# Pairing a minibinder with a universal stress protein

The target was a nucleotide-binding protein of the universal stress protein A (UspA) family, from *Umezawaea*. The site was its final β-strand, together with the neighboring loops and helices.

Target sequence: MAEDDRRIVVGVDGTETAAAALRWAVRQSGYTGARLEAVLAWESPATYEWAPDLTDPADVEAAAREVLDKALADVAAPVTRSVVRGNAVRVLLDAARGAELLVLGSQGTDELKGSVGLHCLHHATCPVLVVRG

Starting binder, 84 residues: QERIYRMRRRERRPPDDDGEYVPGYELTRGDRRIYLYVLEDRIMAFIPDEPADTYLYIPRDKSRSEIIEILRRIFGIDIEVEDE

The binder's fifth strand lay alongside the target's, with backbone hydrogen bonds from binder Asp53, Tyr55 and Tyr57 to target Arg132, Val130 and Val128, respectively. A binder helix covered target Trp24, Leu101 and Pro127.

Nothing here was measured: both structures and outcomes came from computation. Each mutant was built on the current lead, the best design up to that point, and compared with it.

## The paired strand and its flanking loops

The first mutant combined Thr54 to Trp, Leu56 to Met, Tyr57 to Phe and Pro59 to Tyr. My guess from the prediction was that these greatly weakened binding. Trp54 reached target Trp24 and Val131, and Met56 and Tyr59 also found new partners, but Phe57 lost its packing against target Val130, and binder Ile70 left target Pro127. Extra contact did not mean a better fit.

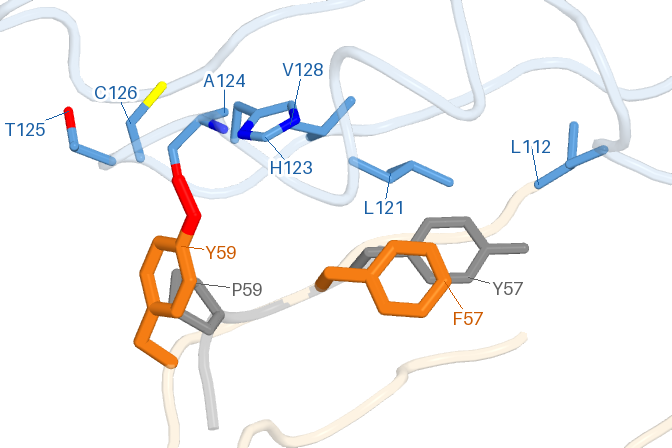
Tyr57 to Phe and Pro59 to Tyr near target Leu121, Ala124 and Cys126, with old side chains gray, new ones orange and target residues blue. Only one of the repeated predictions is pictured each time, with dashes for its possible hydrogen bonds; the text counts only contacts that most of the models share.

Arg42 to Ile, Tyr55 to Lys, Tyr57 to Lys and Arg73 to Lys together were likely a major setback. No reliable complex emerged. Tyr57 had covered target Leu121 and Val130, greasy neighbors that plausibly made a poor home for a charge.

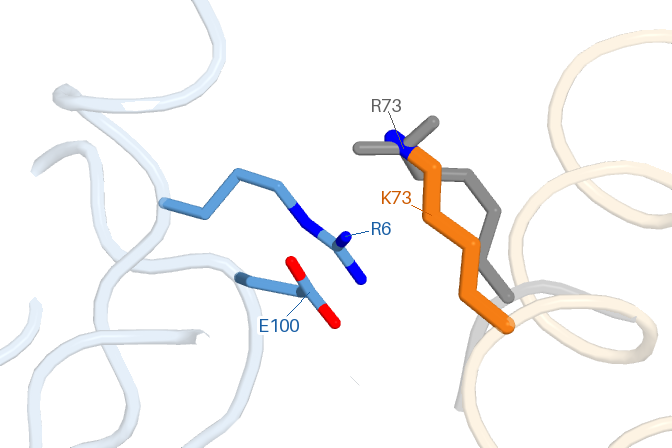
Arg73 to Lys beside target Arg6 and Glu100.

With Arg42 to Tyr, Ala52 to Pro, Asp53 to Pro and Gly76 to Leu in place, the binder was predicted to outperform the current lead. Leu76 rested on target Tyr31 and Thr32, which glycine had not reached. Pro52 settled against target Val131, and Pro53 kept the backbone bond to target Arg132. Tyr42 stayed on target Leu121 but gave up arginine's hydrogen bond to His122. Added nonpolar contact and a stiffer loop may both have helped, and all four replacements were carried forward.

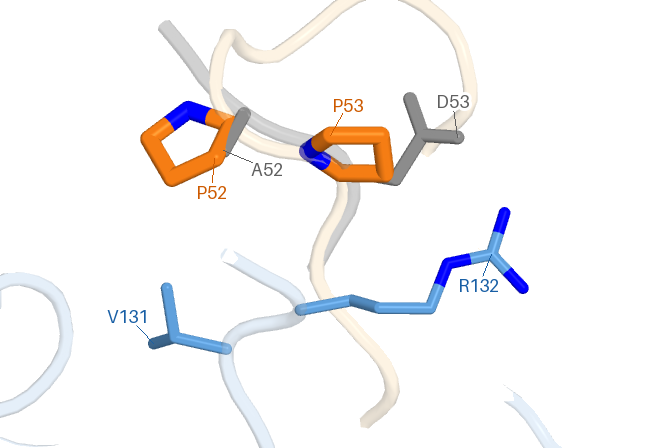
Ala52 to Pro and Asp53 to Pro beside target Val131 and Arg132.

Next came Glu50 to Val, Tyr55 to Leu, Leu56 to Met and Ile70 to Phe, and the computed result was a heavy loss relative to the current lead. Met56 added contact with target Pro127, which Phe70 also touched. However, binder Pro52 left target Val131 and Pro53 lost its backbone bond, suggesting that the end of the pairing had loosened.

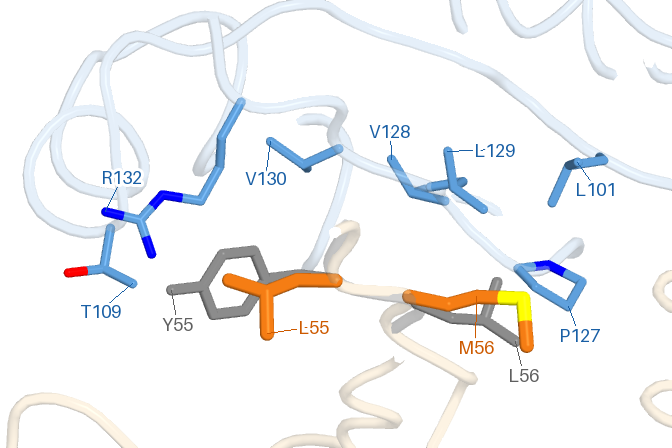
Tyr55 to Leu and Leu56 to Met along target Pro127 through Val130.

Thr54 to Met with Tyr55 to Ile yielded a binder expected to grip more firmly than the current lead. Threonine had touched only target Leu129, whereas the longer, flexible methionine spanned Trp24, Leu129 and Val131. Ile55 gave up tyrosine's contact with target Arg132 but kept the backbone bond, and its branched shape suits a strand. Either could have contributed, and this mutant became the current lead.

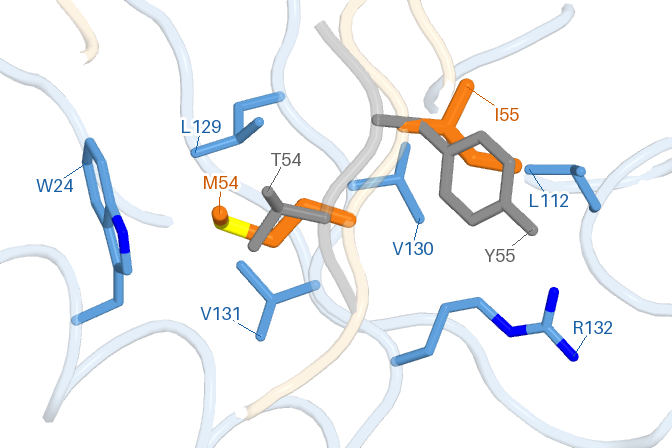
Thr54 to Met and Tyr55 to Ile near target Trp24, Leu129, Val131 and Arg132.

## Where strand and helix meet the target

The binder bearing Pro51 to Ala, Pro52 to Ala, Leu56 to Gly and Arg73 to Met was modelled as binding far less tightly than the current lead. Glycine had no side chain to fill leucine's place on target Pro127 and Leu129. Ala52 lost target Val131, and uncharged Met73 could not keep the salt bridge to target Glu100.

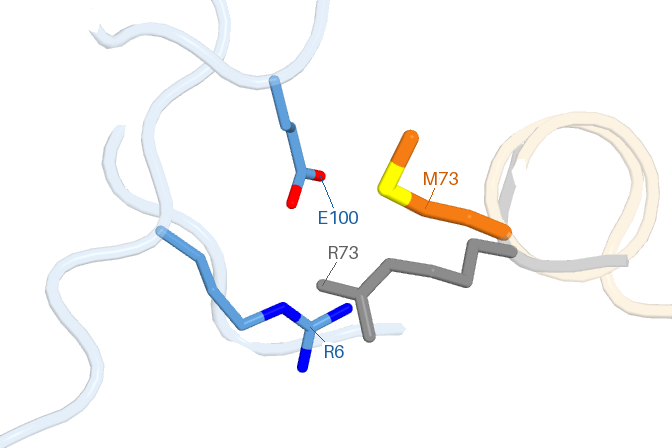
Arg73 to Met beside target Arg6 and Glu100.

For Leu56 to Gln with Leu76 to Tyr, the prediction was much weaker binding. Gln56 hydrogen-bonded to the backbone of target Val128 but lost Pro127, while Tyr76 came away from target Tyr31 and Thr32. The new polar bond apparently could not repay the lost packing.

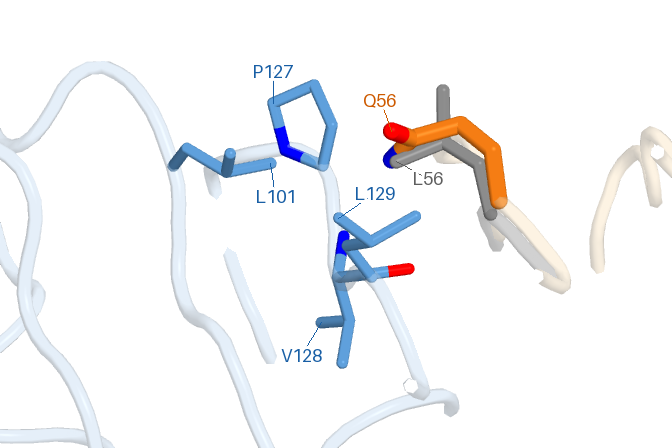
Leu56 to Gln among target Leu101, Pro127, Val128 and Leu129.

Glu20 to Arg with Ile55 to Leu was likely a wash. Neither side chain at position 20 held on to the target, and Leu55 preserved the backbone bond to target Val130. This suggested that Leu55 was not the main problem in the earlier mutant containing it.

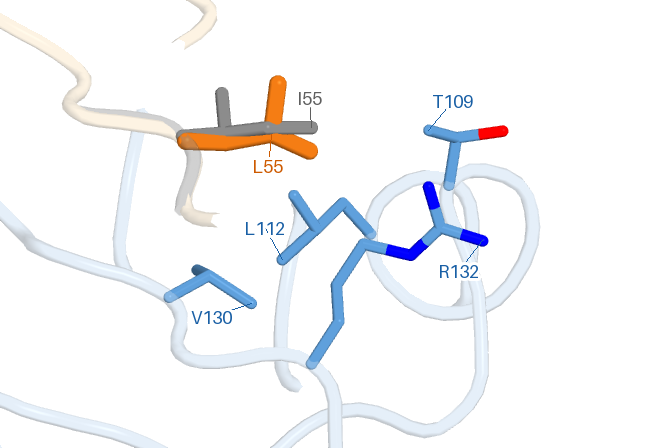
Ile55 to Leu near target Leu112, Val130 and Arg132.

With Asp41 to Lys and Glu50 to Ala in place, the binder roughly matched the current lead in predicted binding. Lys41 only grazed target His122, where aspartate had packed, and position 50 still had no lasting partner. Neither acid seemed essential.

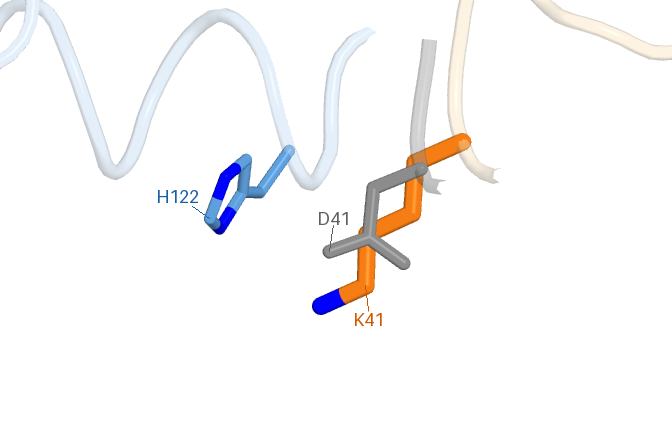
Asp41 to Lys beside target His122.

Ile55 to Val and Pro59 to Lys came next, and the computed result was parity with the current lead. Val55 picked up target Leu112 as binder Tyr57 let it go. Lys59 traded proline's packing on target Cys126 and Pro127 for a hydrogen bond to the Ala124 backbone, perhaps an even exchange.

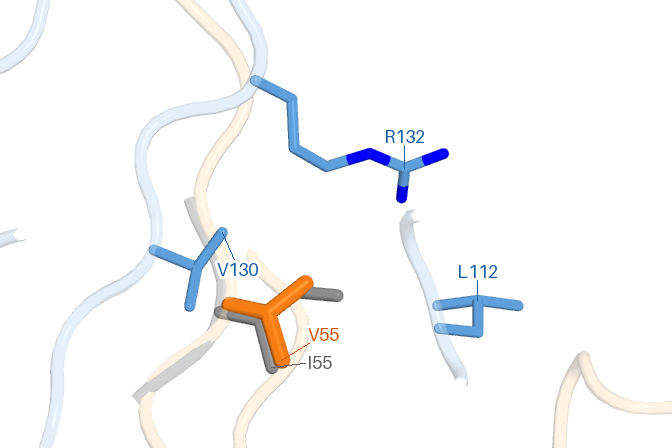
Ile55 to Val near target Leu112, Val130 and Arg132.

Ile55 to Phe, Pro59 to Val, Ile70 to Trp and Arg73 to Asp yielded a binder predicted to grip far less firmly than the current lead. Phe55 added contact with target Arg132, Val59 shifted to target Leu121, and Trp70 stayed on target Pro127. Asp73 lost the salt bridge and would be expected to repel target Glu100, though the added bulk at 55 and 70 might also have hurt.

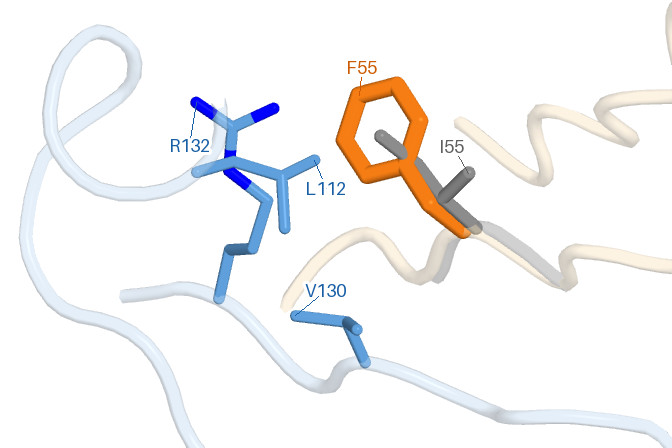
Ile55 to Phe near target Leu112, Val130 and Arg132.

The binder bearing Ile55 to Val and Leu76 to Phe was expected to engage the target about as tightly as the current lead. Val55 kept its backbone bond, while Phe76 retained target Tyr31 and Thr32 and added Gln28. That patch apparently had room for a nonpolar ring.

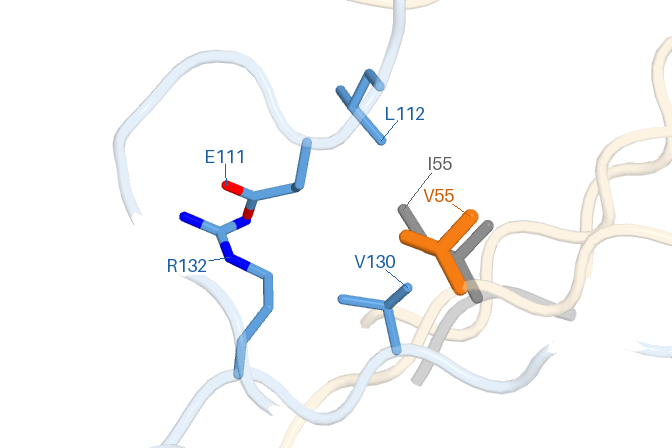
Ile55 to Val near target Glu111, Leu112, Val130 and Arg132.

## The strand's middle and the helix's end

My reading of the model for Leu56 to Thr with Tyr57 to Arg was that binding weakened sharply. The binder had no dependable placement. The original pair had covered target Leu112, Leu121, Pro127, Leu129 and Val130, a nonpolar surface probably ill suited to a small polar residue and a charged one.

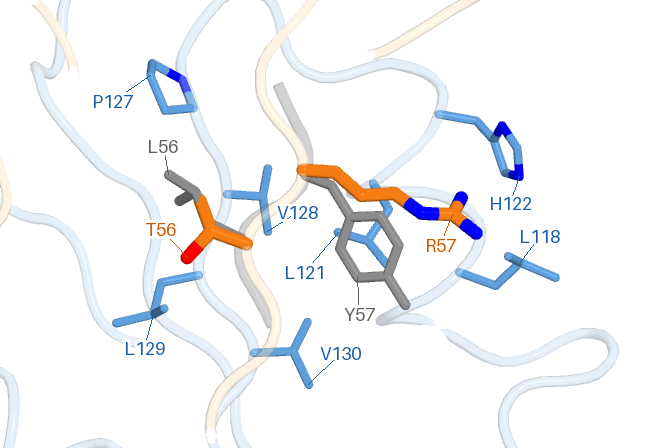
Leu56 to Thr and Tyr57 to Arg near target Leu121 and Pro127 through Val130.

Asp41 to Glu with Phe75 to Tyr likely made little difference. The longer Glu41 hydrogen-bonded to target His122, while Tyr75 lost phenylalanine's contact with target Leu129. The changes may have cancelled, or both may have been minor.

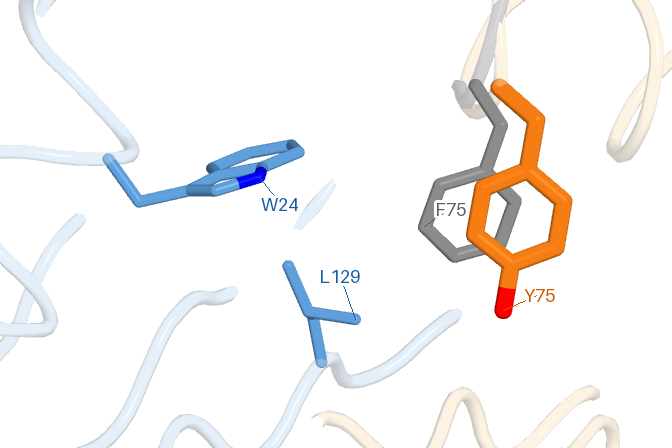
Phe75 to Tyr near target Trp24 and Leu129.

With Leu56 to Asn and Leu76 to Phe in place, the binder was predicted to fall far short of the current lead, and no trustworthy arrangement was found. Because Phe76 had been tolerated earlier, suspicion fell on Asn56, a polar residue and poor strand former replacing the leucine on target Pro127 and Leu129.

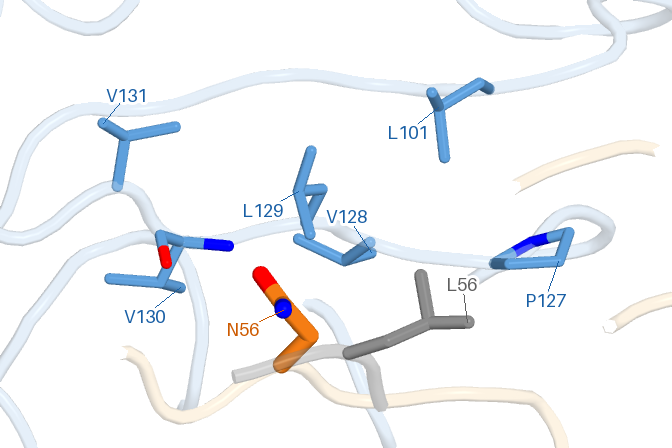
Leu56 to Asn, laid onto the earlier design's pose, near target Leu101, Pro127 and Leu129.

For Pro52 to Met, Met54 to Gln, Tyr57 to Phe and Leu76 to Ile, the computed result was a loss relative to the current lead. Phe57 kept all of tyrosine's contacts, so the cause probably lay elsewhere. Gln54 gave up methionine's nonpolar packing, Met52 left target Val131, Ile76 lost target Thr32, and binder Pro53 lost its backbone bond.

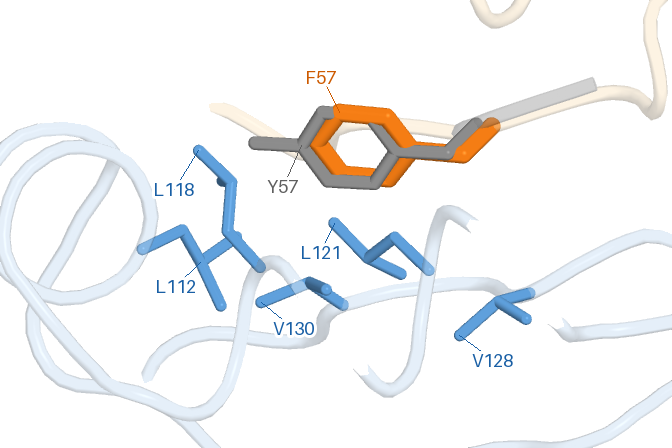
Tyr57 to Phe among target Leu112, Leu121 and Val130.

Pro53 to Leu, Leu56 to Phe, Pro59 to Leu and Phe75 to Tyr yielded a much looser predicted grip than the current lead's. Leu53 lost the backbone bond to target Arg132, Phe56 lost target Pro127, and binder Met54 slipped off target Leu129. Leu59 kept proline's contacts and Tyr75 had been tolerated before, pointing tentatively to positions 53 and 56.

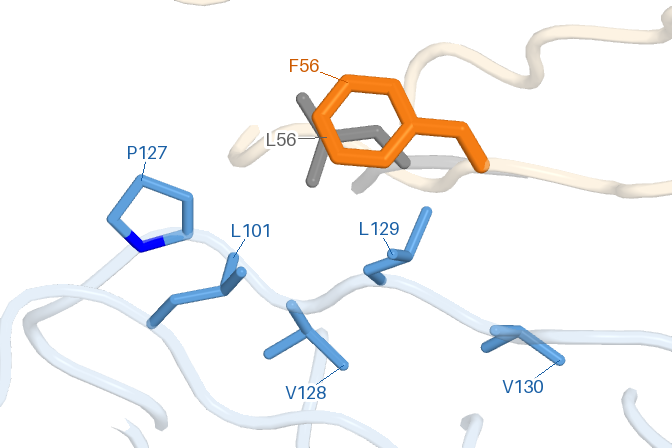
Leu56 to Phe among target Leu101, Pro127 and Leu129.

## The whole interface

The best design overall carried Arg42 to Tyr, Ala52 to Pro, Asp53 to Pro, Thr54 to Met, Tyr55 to Ile and Gly76 to Leu. It was predicted to bind better than the start, through a confidently modelled interface.

Final sequence: QERIYRMRRRERRPPDDDGEYVPGYELTRGDRRIYLYVLEDYIMAFIPDEPPPMILYIPRDKSRSEIIEILRRIFLIDIEVEDE

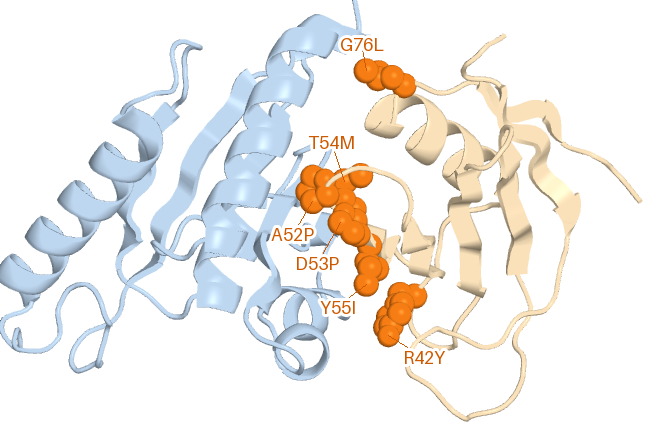
The final complex, with the target pale blue, the binder pale orange and side chains that differ from the start as orange spheres.

The predictions favored a binder strand paired through positions 53, 55 and 57 with target Arg132, Val130 and Val128, entered through prolines at 52 and 53. Along it, they favored methionine at 54 for target Trp24, Leu129 and Val131, leucine at 56 for Pro127 and Leu129, and tyrosine at 57 for Leu112, Leu121 and Val130. Isoleucine, leucine and valine all served at 55.

Beyond the strand, they favored nonpolar Ile70 and Ile74 over target Pro127, Arg73 opposite target Glu100, and leucine or phenylalanine at 76 against target Tyr31 and Thr32. Binder positions 20, 41 and 50 looked permissive.

The changes to avoid were polar replacements at 54 or 56, charges at 57, and anything that loosened the strand pairing. Every mutant that replaced Leu56, Tyr57 or Arg73 was predicted to bind worse, although none of those replacements was tried alone.